Side-chain changes in a minibinder designed against a Thalassospira isomerase

The target was 5-carboxymethyl-2-hydroxymuconate isomerase from Thalassospira.

Target sequence: MPILTLTVSPALVEPLTLVADDVADHLLGIIREHLAPRAGTEQIMFVPALEVVRGCALLAKLEHRASESRSMEIRKACADAIAHFLAQKFATSVRVRLIALDPQNIGASDIGVEAGL

Starting minibinder sequence: SIRLRTNRRLRAIIRFVEELLRKAKALGGKNKQHVRNAVEHAQKLRKKAQEVREYVNADVARAIEELYDDVMSFAKRVLN

The predicted pose of the binder on its target:
Amino acid sequence: MPILTLTVSPALVEPLTLVADDVADHLLGIIREHLAPRAGTEQIMFVPALEVVRGCALLAKLEHRASESRSMEIRKACADAIAHFLAQKFATSVRVRLIALDPQNIGASDIGVEAGL
Amino acid sequence: SIRLRTNRRLRAIIRFVEELLRKAKALGGKNKQHVRNAVEHAQKLRKKAQEVREYVNADVARAIEELYDDVMSFAKRVLN
């Protein structure tokens, strides 16, 4: 269930779309390395911001199920890896937040070709 | 129009690659990964312009080729 939303400043939207597959592959690798999710449960989306009035040009929010194996140290390392990759790739400012969600508080429904059939 | 949107999008990418090259040059190419990223973006920009070439304005096409040459020339000097 790791869901990564990367919010992109207007100036970076077209540059990002040009290299989107490479960026997505790299981010997926970081998620897999640190969070070890079930295969096929990861989601990565790029979302254009209307404007960045205050803050970083890139904002990555990674929501995931909390677990004992996903310690604060693991989440910090994952956030650092994402931040360093994006900052280096786009030579810009980056904010990253890993948000651990209590599984008991997640209501989920998936419909589609790869919805865990 | 398709032509207006195409050239607007290409100019946005041009500005980004120009800024990336400027930052890489300001560090004298010491950050090799930064230089490799500039090369990748420039190569993909050039490839994209070729894919949509029937809509690309002549000044934009020339700017892309000049930028590509600048990036590749700089990279050649600093990536040994």
């Amino acid at each position: 269930m790791p869901i990564l939303t990367l919010t992109v400043s207007p100036a970076l939207v077209e540059p990002l779309t040009l290299v989107a597959d490479d960026v997505a592959d790299h981010l997926l690798g970081i998620i897999r390395e640190h969070l070890a999710p079930r295969a096929g449960t990861e989601q990565i989306m790029f979302v254009p911001a209307l404007e960045v009035v205050r803050g970083c040009a890139l904002l990555a929010k990674l929501e995931h199920r909390a677990s004992e194996s996903r310690s604060m140290e693991i989440r910090k390392a994952c956030a650092d890896a994402i931040a360093h990759f994006l900052a280096q790739k786009f030579a810009t400012s980056v904010r990253v937040r890993l948000i651990a969600l209590d599984p008991q508080n997640i209501g989920a429904s998936d419909i589609g070709v790869e919805a865990g059939l | 129009s398709i032509r207006l949107r195409t050239n607007r999008r290409l100019r946005a990418i041009i500005r980004f690659v120009e800024e990336l090259l400027r930052k890489a040059k300001a560090l004298g190419g010491k950050n090799k990964q930064h230089v490799r990223n500039a090369v990748e973006h420039a190569q993909k920009l050039r490839k994209k312009a070729q894919e949509v070439r029937e809509y690309v304005n002549a000044d934009v096409a020339r700017a892309i080729e000049e930028l590509y040459d600048d990036v590749m020339s700089f990279a050649k000097r600093v990536l040994n």

All structures and effects on binding described here were computed, and none was tested by experiment.

In the first round, L20M/K44M had a favorable predicted effect on binding. In the binder's first helix, L20 had only grazed target A91, whereas M20 rested against it. In the second helix, K44 had lain against target L18 and formed a salt bridge with D22; M44 gave up the bridge and reached both L18 and V19. Flexible, nonpolar methionine plausibly suited these hydrophobic surfaces, although neither change could be credited alone. Both were carried forward in what became the current lead.

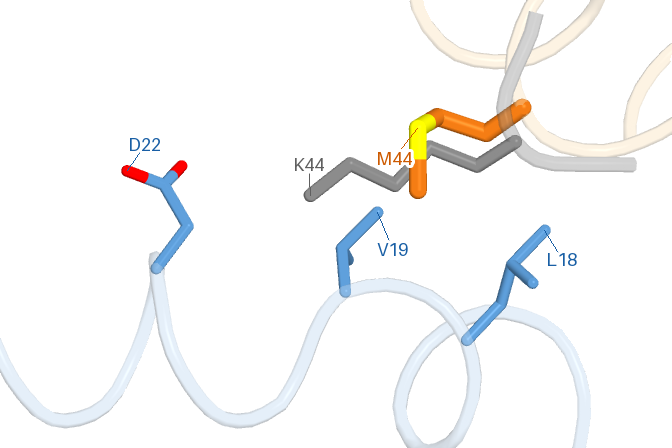
K44M beside target L18, V19 and D22, with the old side chain in gray, the new one in orange and target residues in blue. Dashes in these pictures mark polar contacts in a single prediction; only those that persist from model to model count as bonds in the text.

Compared with the current lead, N31R was predicted to reduce affinity. N31, in a binder loop, had made a hydrogen bond to target Q88, while arginine found no lasting partner. The longer, charged side chain may have been a poor geometric substitute for the short amide, and N31 was retained.

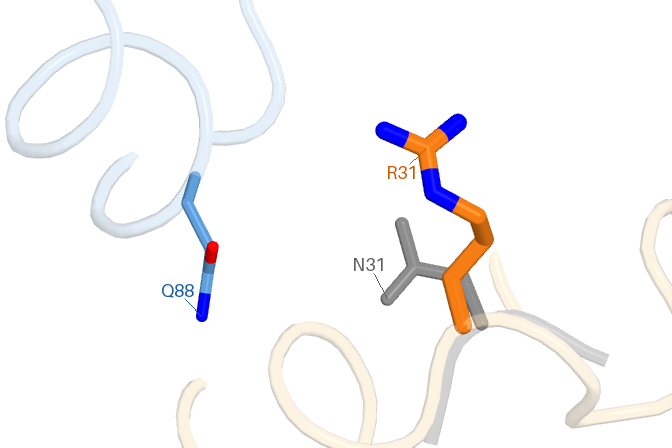
N31R near target Q88.

R9N/A12N, in the first helix, weakened the modeled affinity. Both binder positions stayed against target E14, but the salt bridge from R9 disappeared and N12 added a hydrogen bond. The exchange may have been a poor one, or asparagine's low helix propensity may have been costly. Neither change was kept.

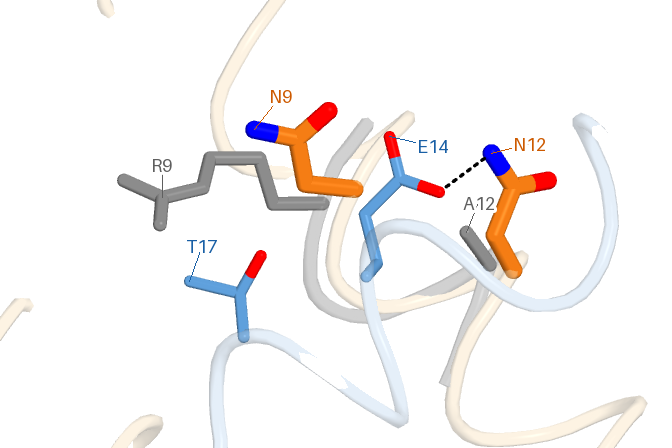
R9N/A12N with target E14 and T17.

F16G/E40A was computed to be strongly destabilizing for binding. F16, in the binder's first helix, had covered target L12, P15 and F90, and E40, in the second, had formed a salt bridge with target K89 while lying near the like-charged D22. The variant could not be placed reliably on the target. Loss of the aromatic ring was a likely cause, but its share could not be separated from that of E40A, and both were discarded.

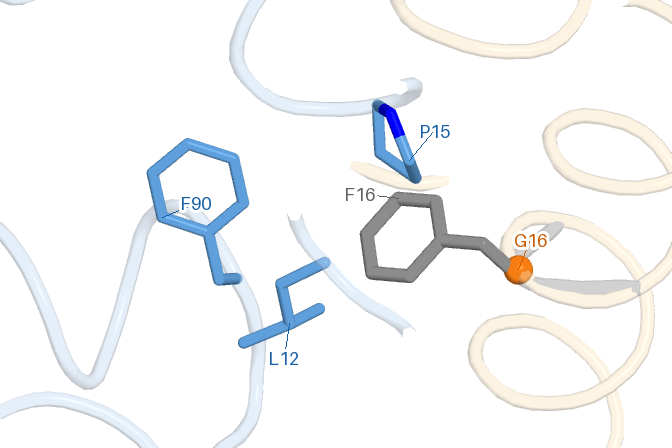
F16G, laid onto the earlier design's pose, with target L12, P15 and F90.

The predicted effect of M20Q was unfavorable. Binder Q20 made a hydrogen bond to the backbone of target K89 but gave up methionine's contact with A91. Since the two side chains are similar in length, the result suggested that nonpolar contact was worth more here than a new polar bond. M20 remained.

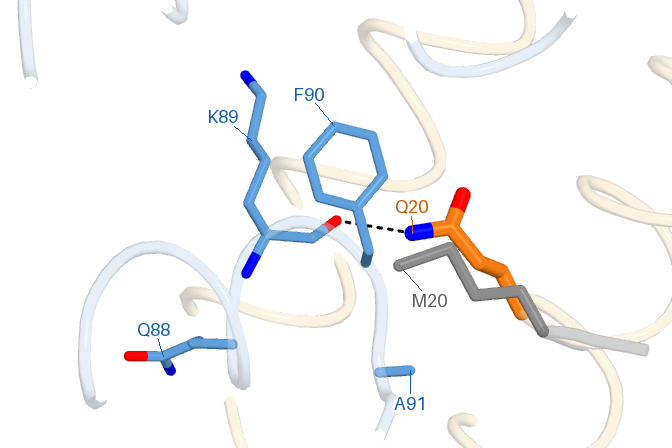
M20Q with target Q88, K89, F90 and A91.

F16R was expected to reduce affinity sharply relative to the current lead. With arginine replacing the binder ring that had covered target L12, P15 and F90, the model found no dependable binding arrangement. A charged group is costly to bury against such a nonpolar patch, which probably explained the loss. The change was dropped.

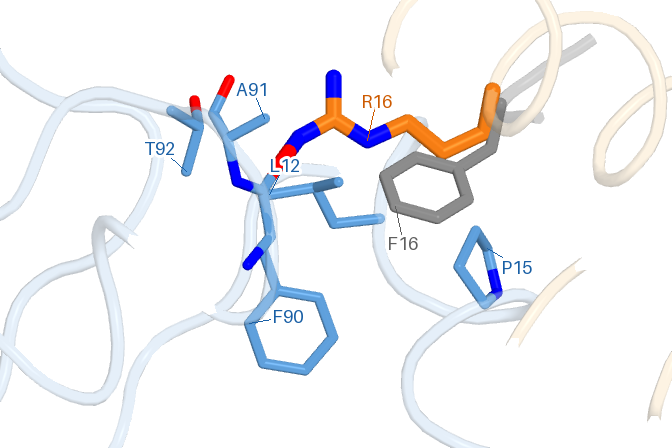
F16R with target L12, P15, F90, A91 and T92.

K23Y greatly weakened the predicted affinity. K23, in the binder's first helix, had donated a hydrogen bond to the backbone of target A91, a loop residue. Tyrosine lay against A91 without making that bond, and binder M20 lost its own contact there. The bulky ring thus appeared to disturb both interactions, and lysine was kept.

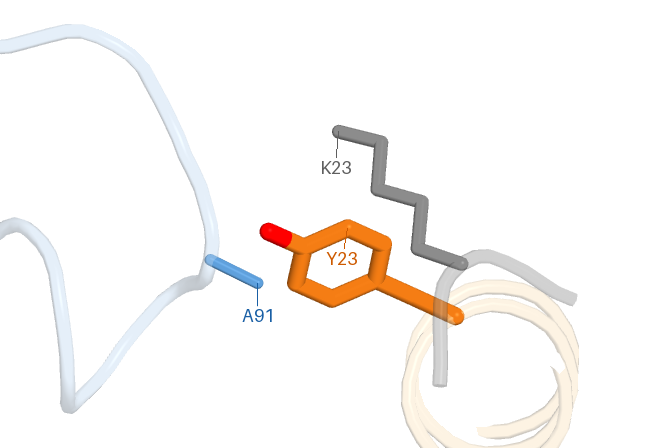
K23Y beside target A91.

I13Y was modeled as highly destabilizing for the complex. I13, in the binder's first helix, had fitted against target E14, P15 and L18, but the tyrosine variant had no trustworthy position on the target. The large ring and its hydroxyl may not have fitted the space occupied by isoleucine. The change was not adopted.

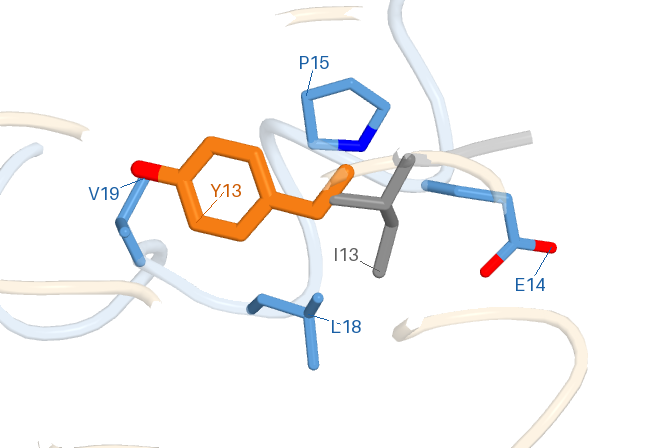
I13Y with target E14, P15, L18 and V19.

N37T was approximately neutral for predicted binding. Threonine preserved the hydrogen bond from this position in the binder's second helix to the backbone of target Q88 and added contact with K89. Elsewhere, binder M20 lost its contact with A91 and N31 its bond to Q88. Either small polar residue therefore seemed adequate, and the current lead kept N37.

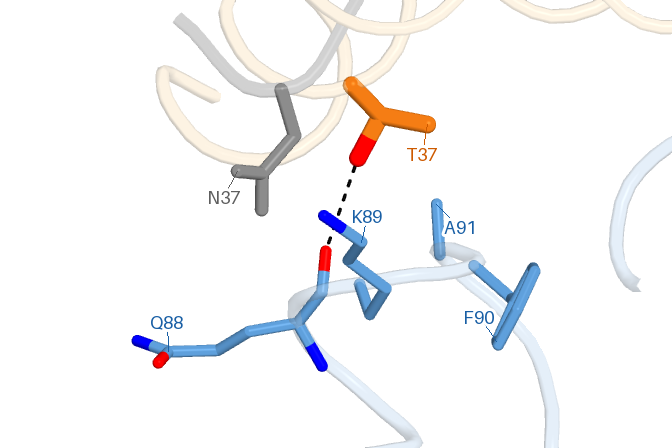
N37T with target Q88, K89, F90 and A91.

Against the current lead, I13L was predicted to lower affinity substantially. Binder L13 touched the same target residues as isoleucine, E14, P15 and L18, so the contacts did not account for the loss. The two isomers branch at different carbons, and the site may have been sensitive to that difference in shape. I13 stayed.

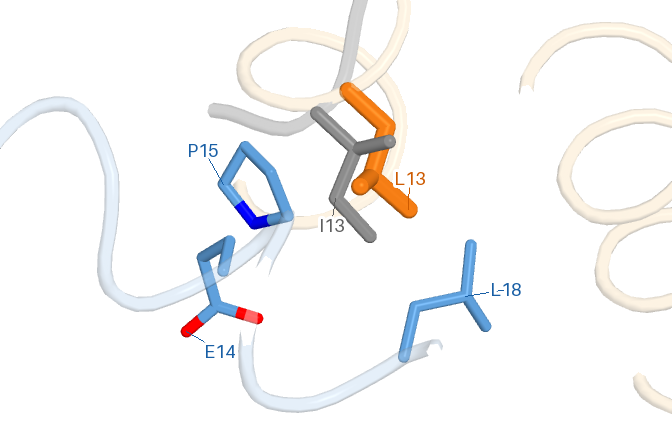
I13L with target E14, P15 and L18.

F16H weakened the computed affinity. Binder H16 still met target L12, P15 and F90 and added a hydrogen bond to the F90 backbone, but binder M20 and K48 lost contact with A91 and L18, respectively. A ring seemed sufficient to hold the binder in place, as arginine had not been, although the smaller, more polar imidazole apparently suited the patch less well than phenylalanine, which was retained.

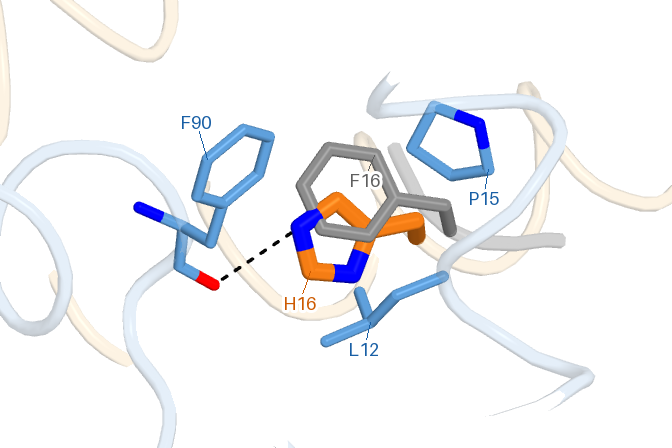
F16H with target L12, P15 and F90.

A63E was judged essentially neutral for binding in the model. The position lay in the binder's third helix, where neither side chain made persistent contact with the target. Binder M20 lost contact with target A91, but with no clear consequence, and the current lead was unchanged.

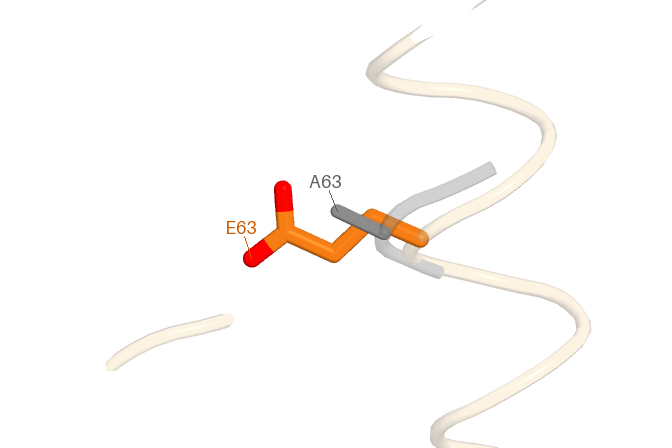
A63E, with no target residue close enough to be drawn.

H34M had a favorable effect on predicted binding. H34, in the binder's second helix, had rested against target A91, whereas methionine only brushed it, and binder N31 lost its hydrogen bond to Q88. These contacts did not explain the gain, though removing a polar ring from the edge of the interface may have helped. M34 joined M20 and M44 in the current lead.

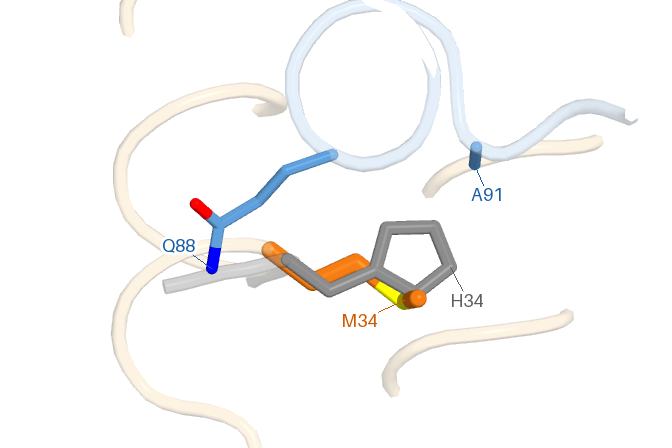
H34M with target Q88 and A91.

Compared with that design, K23I/L45H was predicted to reduce affinity markedly. Binder I23 could not make lysine's hydrogen bond to the backbone of target A91 and scarcely reached that residue. In the binder's second helix, position 45 made only marginal contact with target L18 before and after. The lost bond echoed K23Y, although a cost from L45H could not be excluded. Both changes were set aside.

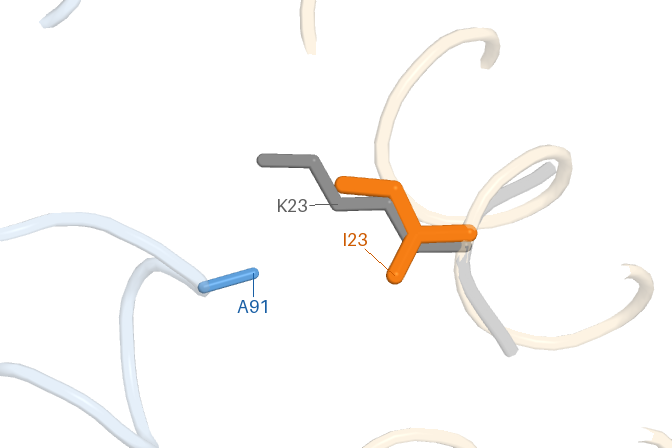
K23I beside target A91.

H41T weakened the modeled affinity. In the current lead, H41 extended from the binder's second helix to lie against target V19 and F90 and to form a hydrogen bond with the K89 backbone. Threonine made only glancing contact with L18 and V19, and a new contact between binder N37 and target K89 did not compensate. The side chain was probably too short, and the change was rejected.

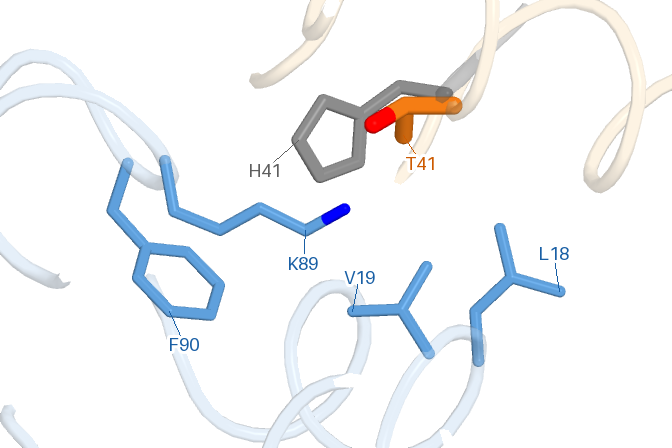
H41T with target L18, V19, K89 and F90.

H41F was computed to be stabilizing for binding. Binder F41 gave up the hydrogen bond to the target K89 backbone, but kept the contacts with V19 and F90 and extended them to P15. Fuller coverage of this hydrophobic surface, which adjoined the patch under binder F16, evidently outweighed the polar bond. F41 entered the current lead.

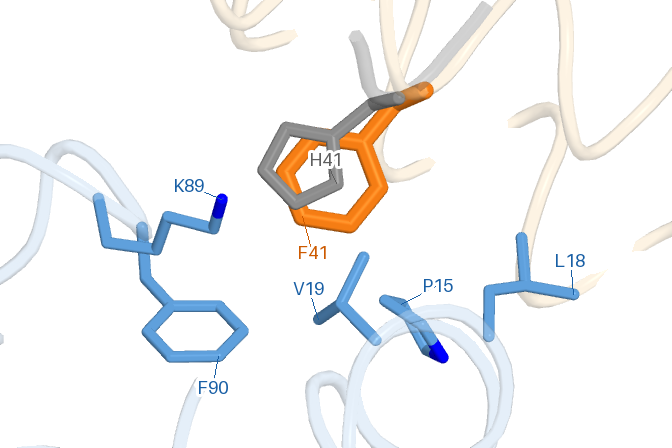
H41F with target P15, L18, V19, K89 and F90.

The predicted effect of F41V was strongly unfavorable. Binder V41 lost the ring's contacts with target P15 and F90 and only skimmed L18 and V19, although binder N31 regained its bond to Q88. Taken with H41T, this suggested that hydrophobicity was insufficient without the size and reach of a ring. F41 was kept.

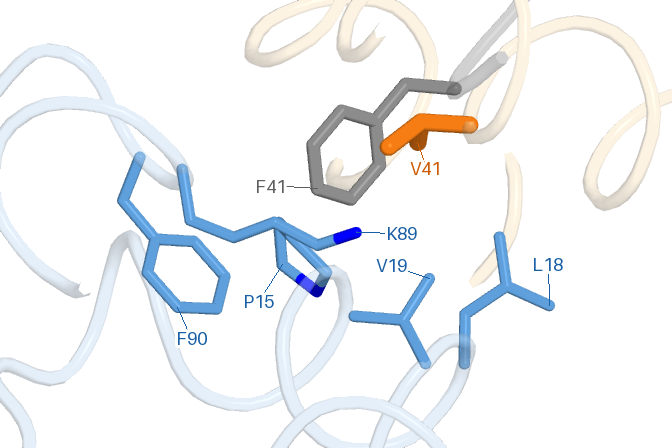
F41V with target P15, L18, V19, K89 and F90.

R9F/I13M was expected to reduce affinity relative to the current lead. Binder F9 exchanged the salt bridge for broader contact with target E14, T17 and L18, while M13 touched the same residues as isoleucine. Binder M34 and M44 also gained contact with A91 and V19, respectively, so the loss did not reflect a shortage of contacts. Earlier results made position 13 a suspect, but the changes were not separated, and neither was retained.

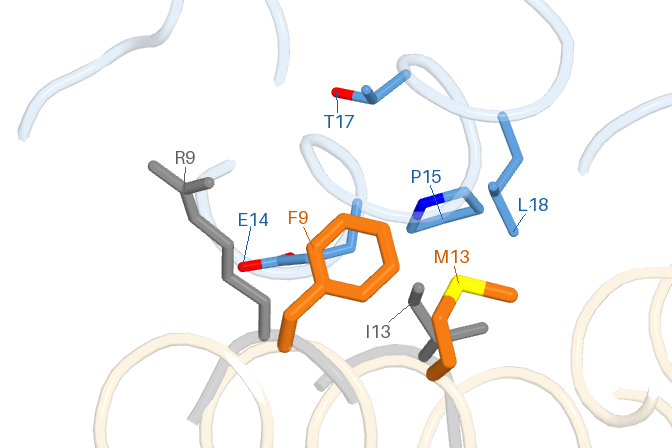
R9F/I13M with target E14, P15, T17 and L18.

R9A left the predicted affinity about as it was. Binder A9 still touched target E14 but could not form the salt bridge, which therefore appeared dispensable. Its loss alone was thus unlikely to explain the results for R9N/A12N or R9F/I13M. With no clear gain, the current lead kept R9.

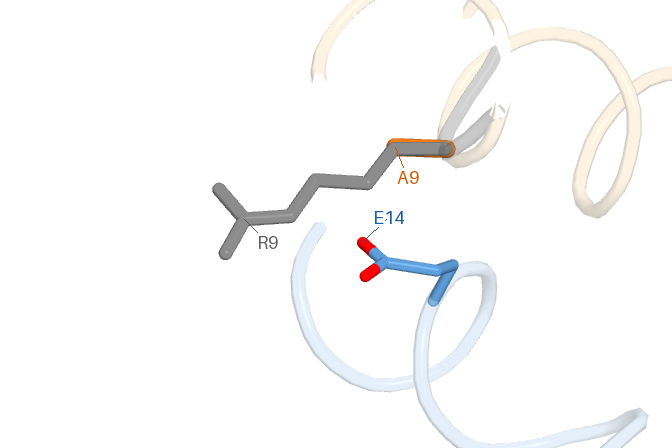
R9A beside target E14.

The best design overall carried L20M/H34M/H41F/K44M. It was predicted to bind far better than the starting design, and its interface was modeled with confidence.

Final minibinder sequence: SIRLRTNRRLRAIIRFVEEMLRKAKALGGKNKQMVRNAVEFAQMLRKKAQEVREYVNADVARAIEELYDDVMSFAKRVLN

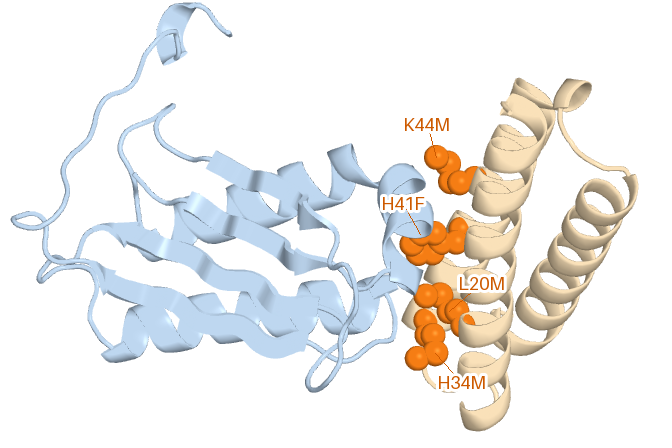
The final complex, with the target in pale blue, the binder in pale orange and the side chains that differ from the start as orange spheres.

Overall, the predictions favored close nonpolar coverage of the target surface formed by L12, P15, L18, V19 and F90. Binder positions 13, 16 and 41 carried this core, with isoleucine preferred at 13 and phenylalanine at both 16 and 41. Methionine was favored over glutamine at 20, against target F90 and A91, and the best design also had methionine at 44, against L18, and at 34, where its benefit was unexplained.

Around that core, the predictions favored lysine at binder position 23 for its bond to the target A91 backbone, asparagine or threonine at 37 for the Q88 backbone, and asparagine over arginine at 31. The salt bridge from binder R9 to target E14 mattered little, while that from binder E40 to target K89 was never examined alone. The changes to avoid, according to the models, were charged or polar residues at 16, short side chains at 41, loss of the lysine at 23, and replacement of I13, even by leucine. New hydrogen bonds did not make up for a poorer nonpolar fit.